# Side-chain swaps in a minibinder against 7-cyano-7-deazaguanine synthase

Our target is 7-cyano-7-deazaguanine synthase from Desulfitobacterium hafniense, an enzyme of the pathway that makes the modified tRNA nucleoside queuosine. The site of interest spans helices, strands and loops, and mixes nonpolar side chains with charged ones.

Target sequence: MKKAVVLLSGGLDSTTCMSVAHKAGYELYPLSFDYGQRHQRELEAAKAVAQYYKVKEHRLIKIEHVGGSALTDASIQVPDYTEDGQIPVTYVPARNILFLSYALGYGEVIGAEAIFIGISSVDYSGYPDCRPEFLQAFQKVVDVGTKAGVSGQTIAIKAPLLYLSKGETIQLAAENGAPLHHTTSCYRGGEKACGTCDSCTLRLKGFAEAGIKDPIDYVNQGDRSCFSTPLED

Starting minibinder, 68 residues: MTEKEMYGMEWVRLSDKVAKKQASPEELLAEVIELLGLLAGLENDEDTWPQKTNLRFTRKQLREEIAQ

This is the structural model for those sequences.
């Protein structure tokens, strides 16, 4: 059975990648990172998704972050969604470069044919490490800089969601039977999703576009606001 | 170039054309239906499955737009 490393964060996109690789007949080797995320809900979600697919091995890599992101630095507040086109404060410096580098090493050890990464240039165009140009550059690094690459048995970097909107991603995940109820997207990490950060906003828009009810709980399900209404009942 | 690679390149081009509204919804719909038919001849894999999903989604959206 052909083997794939899957970068698994426990979010919608990485879980959809698990479903795509599973349906394509890959034996799944999910790889997750503890890089000092402000909230541990992602790692709990990643574990649940890996258990759903009954993977034989789920590796967790602990790495130290360097700061400079609202997702890793508590002094930087996670903002509500804006469409200004700038690189968001939620950008984690060099995150996908680091993740792909570890996945590459792991892939060579296990004899993987592919590495799956759940990025989208459509919904995350403000993140330079989610663009087609980045993936093309990284594939060249793999081809020339690894034993597998120079021997003609290169590891393919697969980004099946690269050109998909969030709604299209959700439709694909639903068609593949992915465990969307185990996923988490909220950057704020509360027990219920906030509904107002960039990730929640994109997720809710995506479920609406797909015509599918989001199976996770939100702080203010009636008005989709997470601000100052925790005692709505 | 394989058929899979050719259709993938056409898919990227058509997706951009749809996003930029570079033709009428009817003309875009015809192109989407044609490419979806060509992809239907290919097995589903990690490359073609997302393309087919995207095109079915785009087909639905264009049909809704035309019906208005």
């Amino acid at each position: 059975m052909k083997k794939a490393v899957v970068l698994l964060s426990g979010g919608l996109d990485s879980t959809t990648c698990m479903s795509v690789a599973h349906k394509a007949g890959y034996e799944l080797y999910p790889l997750s990172f503890d890089y000092g995320q402000r909230h541990q809900r992602e790692l709990e979600a990643a574990k649940a998704v890996a258990q759903y697919y009954k993977v034989k091995e789920h590796r967790l890599i602990k790495i130290e972050h360097v700061g400079g992101s609202a997702l890793t630095d508590a002094s930087i507040q996670v903002p509500d969604y804006t469409e200004d086109g700038q690189i968001p404060v939620t950008y984690v410096p060099a995150r996908n470069i680091l993740f792909l580098s570890y996945a590459l090493g792991y892939g060579e050890v296990i004899g993987a044919e592919a590495i799956f990464i759940g990025i989208s240039s459509v919904d995350y165009s403000g993140y330079p490490d989610c663009r087609p140009e980045f993936l093309q550059a990284f594939q060249k690094v793999v081809d020339v800089g690894t034993k597998a690459g120079v021997s003609g048995q290169t590891i393919a970097i697969k980004a099946p969601l690269l050109y998909l909107s969030k709604g299209e991603t959700i439709q694909l995940a639903a068609e593949n039977g992915a465990p969307l109820h185990h996923t988490t997207s909220c950057y704020r990490g509360g027990e219920k999703a906030c509904g107002t950060c960039d990730s929640c906003t994109l997720r809710l828009k995506g479920f609406a576009e797909a015509g599918i009810k989001d199976p996770i709980d939100y702080v203010n399900q009636g008005d989709r606001s997470c601000f100052s209404t925790p005692l709505e009942d | 170039m394989t058929e899979k690679e050719m259709y993938g390149m056409e898919w990227v081009r058509l997706s951009d054309k749809v996003a930029k509204k570079q033709a009428s919804p009817e003309e875009l719909l015809a192109e989407v239906i044609e490419l979806l038919g060509l992809l239907a001849g290919l097995e589903n894999d990690e490359d073609t499955w997302p393309q087919k999903t995207n095109l079915r989604f785009t087909r639905k959206q264009l049909r809704e737009e035309i019906a208005q």

Every structure and outcome here is computed, and none is measured. Each step makes one or more swaps in the baseline, the best binder so far. We begin with the starting design, which the modelling cannot place reliably on the target.

## Step 1: Glu46Trp + Phe57Ile

What is your verdict on Glu46Trp + Phe57Ile: tighter, looser or the same predicted binding?

Result: Looser, by prediction. A binder loop trades an acid for a bulky ring, while helix 3 loses a ring. Neither version has a reliable position on the target, so contacts cannot explain the drop.

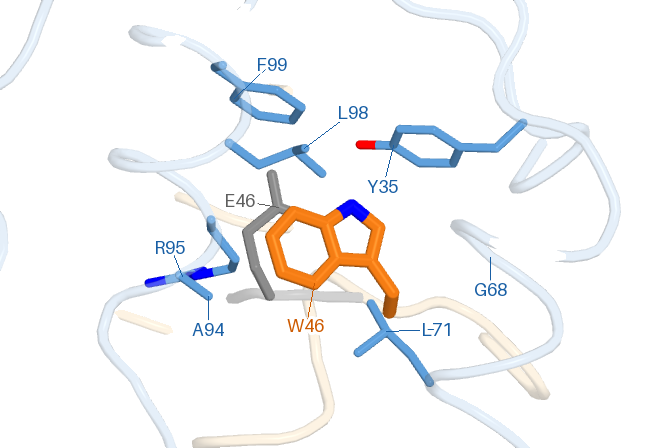
Glu46Trp, with the old side chain gray, the new one orange, and target residues including Tyr35, Arg95 and Phe99 blue. Only one of the repeated predictions is pictured each time, with dashes for its possible hydrogen bonds; the text follows the consensus of the predictions, so the two can differ.

## Step 2: Thr53Asp + Phe57His

Help me check this one: is the Thr53Asp + Phe57His version a better binder than the baseline?

Result: No, it is predicted to be poorer. Both swaps make helix 3 more polar, and the binder's placement stays uncertain. We keep neither.

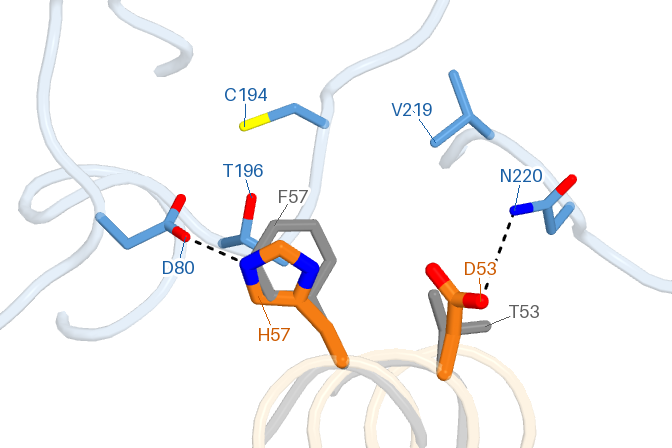
Thr53Asp + Phe57His, with target residues including Asp80, Cys194 and Thr196.

## Step 3: Arg56Ala

Tighter or looser binding after Arg56Ala?

Result: Looser, as computed. Helix 3 gives up a long, positive side chain for a methyl group, with no dependable interface to show why that matters. Arginine stays.

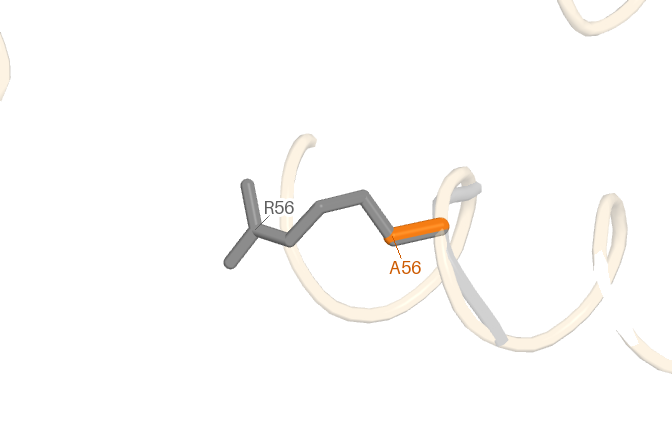
Arg56Ala, with no target residue near enough to draw.

## Step 4: Trp11Val + Glu46Ile + Asp47Gln

With Trp11Val + Glu46Ile + Asp47Gln, would the binder hold the target more firmly?

Result: No, the predicted hold is less firm. Helix 1 loses a large ring, and two negative charges vanish where the loop meets helix 3. We cannot separate their effects, and all three are dropped.

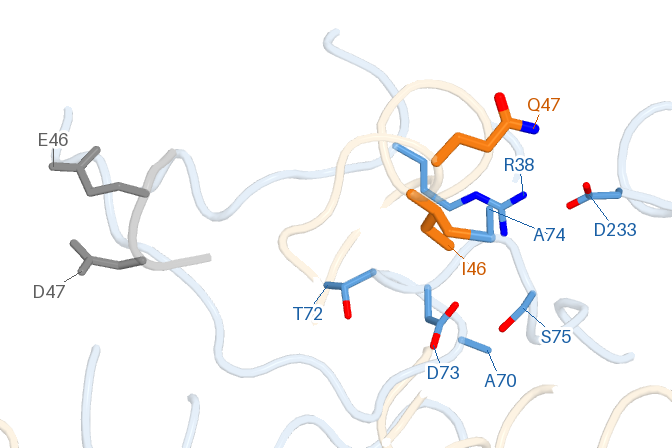
Glu46Ile + Asp47Gln, with target residues including Arg38, Thr72 and Asp73.

## Step 5: Pro50Leu

Your verdict on Pro50Leu: tighter, looser or the same?

Result: Looser in the prediction. Leucine usually suits a helix better, but proline is often comfortable near a helix's start, as here in helix 3. No trustworthy contacts reveal the cause, and proline stays.

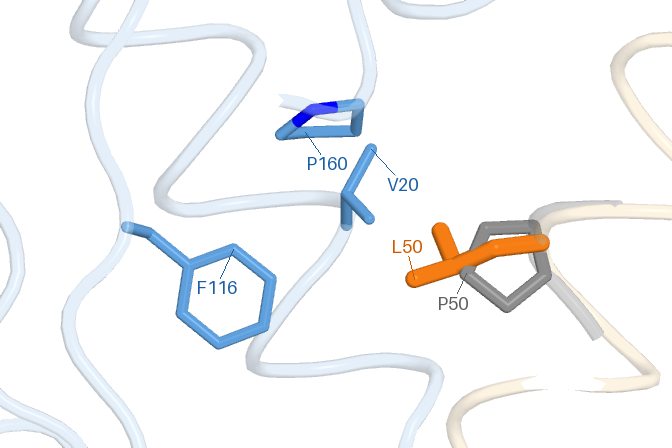
Pro50Leu, with target Val20, Phe116 and Pro160.

## Step 6: Thr53Met + Phe57Val

Can you tell me whether Thr53Met + Phe57Val makes a better binder than the baseline?

Result: No, a poorer one is expected. Lengthening one helix 3 side chain and shrinking another a turn away leaves the binding mode unresolved. The baseline stands.

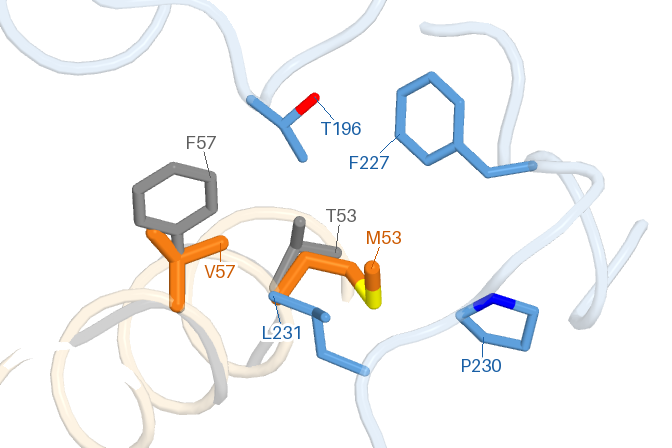
Thr53Met + Phe57Val, with target Thr196, Phe227, Pro230 and Leu231.

## Step 7: Phe57His

Tighter or looser after Phe57His alone?

Result: Predicted binding is looser. A smaller, more polar ring on helix 3 is unfavorable even without Thr53Asp, though the structure is too uncertain to say why. We keep the starting design.

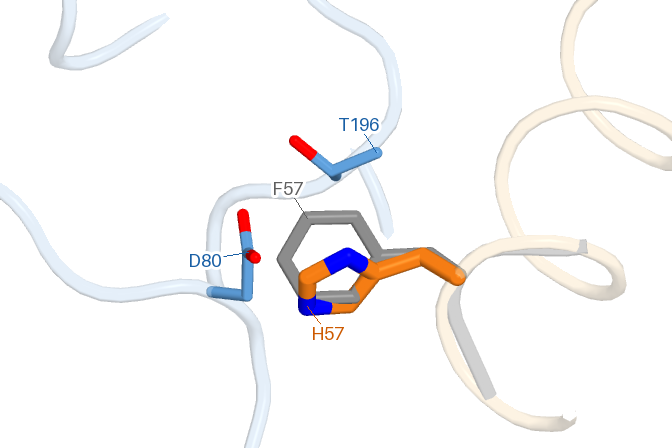
Phe57His, with target Asp80 and Thr196.

## Step 8: Trp49Met

Would Trp49Met give the binder a firmer hold?

Result: Yes, a far firmer one is predicted. The binder now takes a well-defined position, with Met49 of helix 3 resting against target Val20, Lys23 and Ala24. A slim, flexible, nonpolar side chain plausibly fits this helical surface where a broad, rigid indole cannot. Met49 enters the baseline.

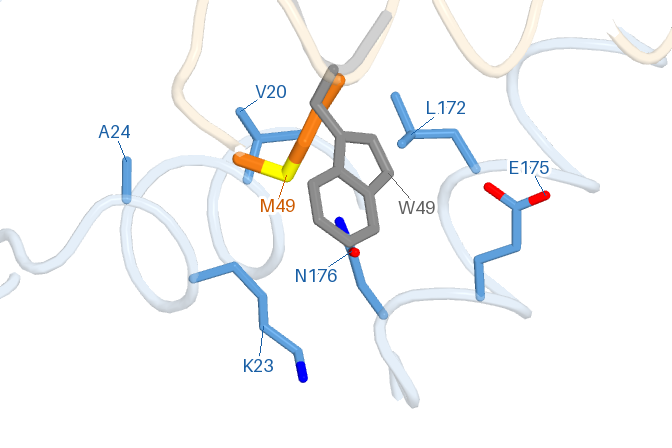
Trp49Met, with target residues including Val20, Lys23 and Ala24.

## Step 9: Asn54Lys + Phe57Met + Gln61Arg

Give a verdict on Asn54Lys + Phe57Met + Gln61Arg: tighter, looser or the same?

Result: Far tighter, as modelled, and all three helix 3 swaps carry forward. Binder Asn54 hydrogen-bonds to target Glu168. Lysine makes that a salt bridge, lies against target Leu164 and hydrogen-bonds to the backbone of Tyr163.

Binder Met57 keeps the old ring's contacts with target Gly167, Glu168, Gln171 and Glu209, losing Ala210. Binder Gln61 has no lasting partner, whereas Arg61 forms salt bridges with target Glu168 and Glu209. Bringing positive charge to an acidic patch is a likely explanation, although this step isolates no single swap.

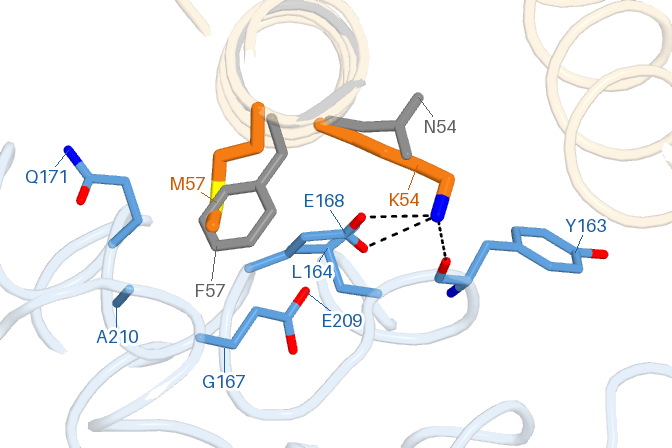
Asn54Lys + Phe57Met, with target residues including Tyr163, Glu168 and Glu209.

## Step 10: Asn44Asp + Glu46Trp + Arg56Lys

Check this with me: is Asn44Asp + Glu46Trp + Arg56Lys better than the baseline?

Result: No, it is predicted to bind far more poorly, and its placement becomes unreliable. In the baseline's loop, Asn44 has no regular partner, but Glu46 hydrogen-bonds to target Tyr26, touches Phe116 and pairs with Lys158. Binder Arg56 pairs with target Glu175.

Tryptophan cannot supply glutamate's charge, and lysine has less reach than arginine, so either swap could be costly. We keep none of the three.

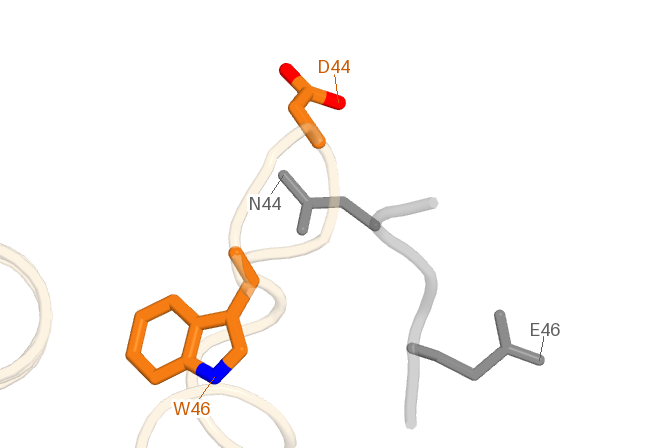
Asn44Asp + Glu46Trp, with no target residue in drawing range.

## Step 11: Thr53Val

Tighter or looser after Thr53Val?

Result: Neither, really, in the prediction. Valine has threonine's branched shape and still meets target Gln171 and Leu172. The hydrogen bond to target Glu175 goes, as does the salt bridge between binder Asp47 and target Lys158. Shape seems to matter more here than the hydroxyl. The baseline keeps threonine.

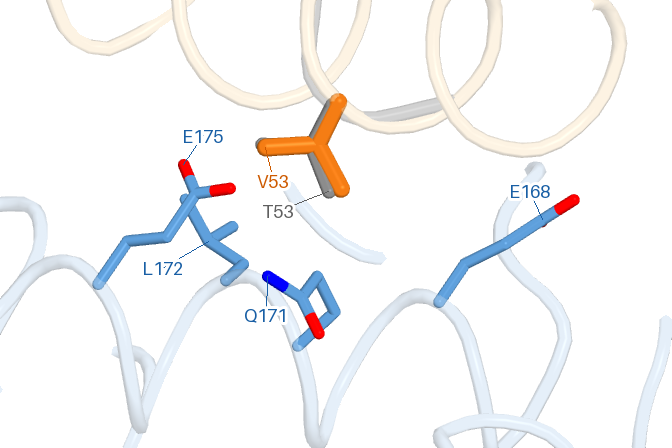
Thr53Val, with target Glu168, Gln171, Leu172 and Glu175.

## Step 12: Lys54Asn + Met57Leu + Thr58Tyr

Would the binder hold on more firmly with Lys54Asn + Met57Leu + Thr58Tyr?

Result: No, far less firmly by computation, with no clear binding position left. Asparagine lacks the charge that binder Lys54 offers target Glu168, and leucine adds a branch where Met57 lies against target Gly167. Tyrosine adds bulk where binder Thr58 only grazes Glu168.

Asn54 allows a defined interface in step 8, so crowding may contribute alongside the lost charge. The baseline is unchanged.

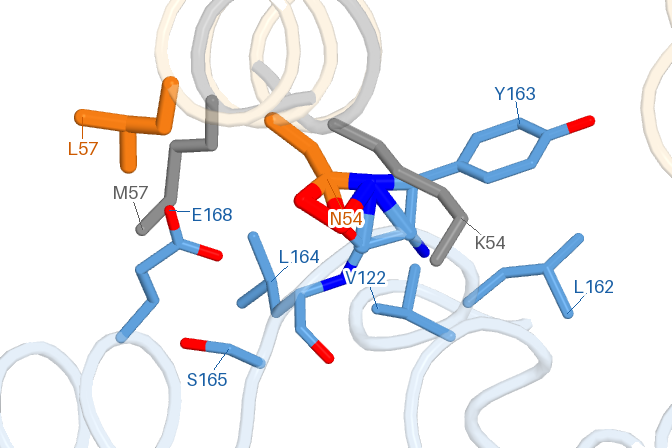
Lys54Asn + Met57Leu, with target residues including Tyr163, Leu164 and Glu168.

## Step 13: Thr53Val + Met57Phe

How do you judge Thr53Val + Met57Phe: tighter, looser or the same?

Result: About the same predicted binding, so neither is adopted. Binder Val53 loses the hydrogen bond to target Glu175 but touches Glu168. Binder Phe57 keeps methionine's partners and adds target Leu231.

Elsewhere, binder Lys60 hydrogen-bonds to the backbone of target Thr229, binder Met49 trades target Ala24 for Leu172, and binder Asp47 loses its salt bridge. Since phenylalanine serves about as well as methionine, the gain in step 9 probably owes more to Lys54, Arg61 or both.

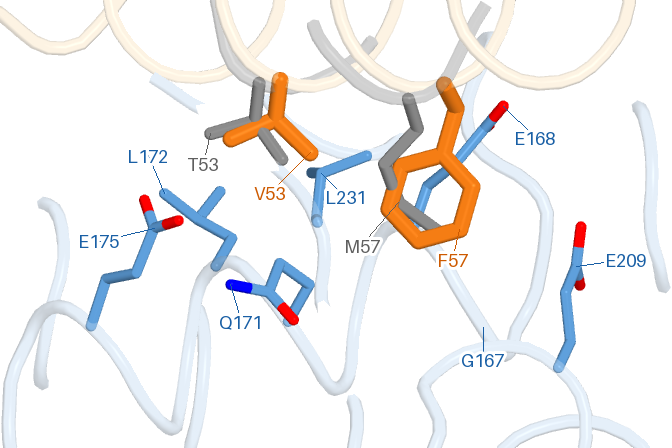
Thr53Val + Met57Phe, with target residues including Gly167, Gln171 and Leu231.

## Step 14: Gln22Glu + Asn44Asp + Thr53Val

I would welcome your view: does Gln22Glu + Asn44Asp + Thr53Val make a better binder?

Result: No, it is predicted to be on par with the baseline, which stays. Binder loop positions 22 and 44 make no persistent contact before or after, and Val53 sits against target Glu168, Gln171 and Leu172. Asn44Asp is tolerated here, which points to the other swaps as the trouble in step 10.

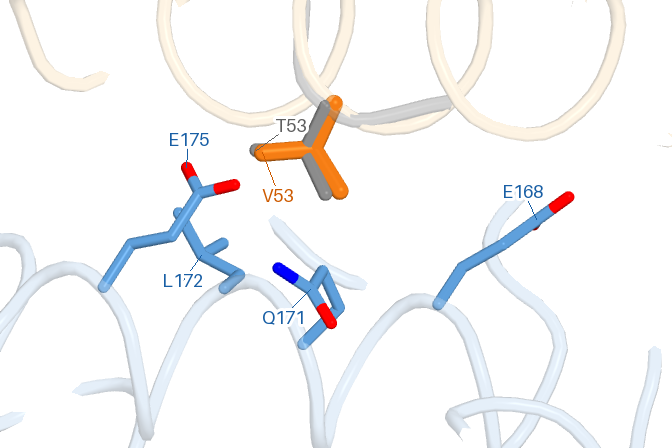
Thr53Val, shown with target Glu168, Gln171, Leu172 and Glu175.

## Step 15: Val12Leu + Thr53Val

Tighter or looser after Val12Leu + Thr53Val?

Result: Slightly tighter, as predicted, and both swaps join the baseline. On binder helix 1, Val12 has no consistent partner, while the longer leucine reaches the ring of target Tyr163. Binder Val53 keeps target Gln171 and Leu172 but gives up the bond to Glu175. Because Thr53Val alone changes little, the small gain probably comes from leucine.

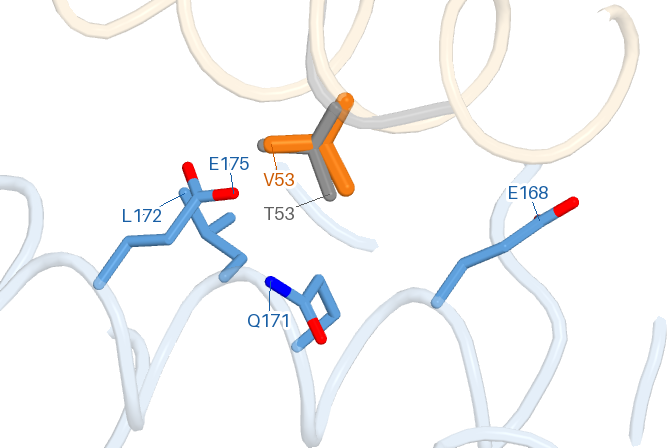
Thr53Val, alongside target Glu168, Gln171, Leu172 and Glu175.

## Step 16: Val53Asn

With Val53Asn, would the binder grip more firmly?

Result: No, the predicted grip is far weaker, and the binder can no longer be placed reliably. A polar amide replaces the valine lying against target Gln171 and Leu172. Threonine is polar too, yet works here, so the likelier problem is losing the compact, beta-branched shape. Valine stays.

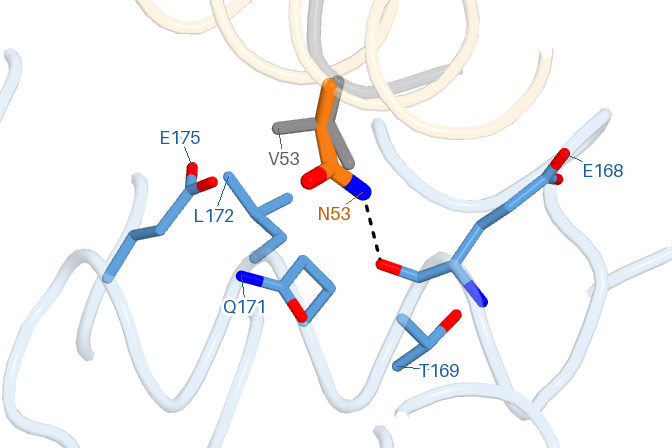
Val53Asn, with target residues including Gln171, Leu172 and Glu175.

## What the target wants from a binder

The best design overall comes from step 15 and carries Val12Leu + Trp49Met + Thr53Val + Asn54Lys + Phe57Met + Gln61Arg. It is predicted to bind far better than the start, through a confidently modelled interface.

Final sequence: MTEKEMYGMEWLRLSDKVAKKQASPEELLAEVIELLGLLAGLENDEDTMPQKVKLRMTRKRLREEIAQ

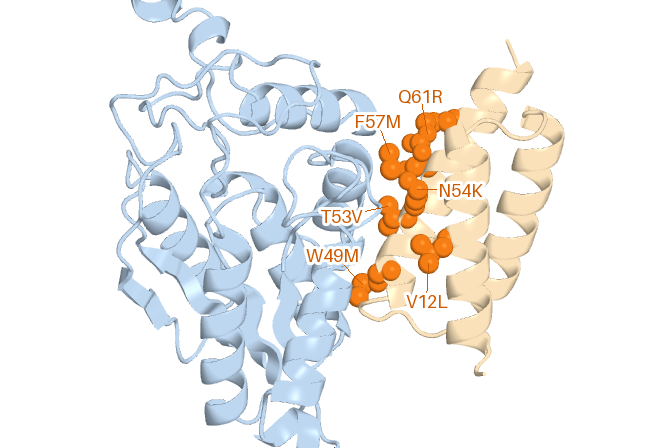
The whole final complex, with the target pale blue, the binder pale orange and side chains that differ from the start as orange spheres.

The predictions favor an interface carried mainly by binder helix 3. Position 49 does best with methionine against target Val20, Lys23 and Ala24, beside binder Pro50 on target Pro160 and Leu164. Position 53 suits valine or threonine, and position 57 methionine or phenylalanine. From binder helix 1, Trp11 and Leu12 add nonpolar contact with target Tyr163.

Around this packing, the predictions favor complementary charges. Binder Lys54, Arg56 and Arg61 face the acidic patch of target Glu168, Glu175 and Glu209, while binder Glu46 and Asp47 face target Lys158.

The clearest things to avoid in the binder are tryptophan at 49 and asparagine at 53. Removing the charge at 46 or 54 also looks risky, though those swaps come only in combinations. Adding acids at loop positions 22 and 44 brings no predicted benefit.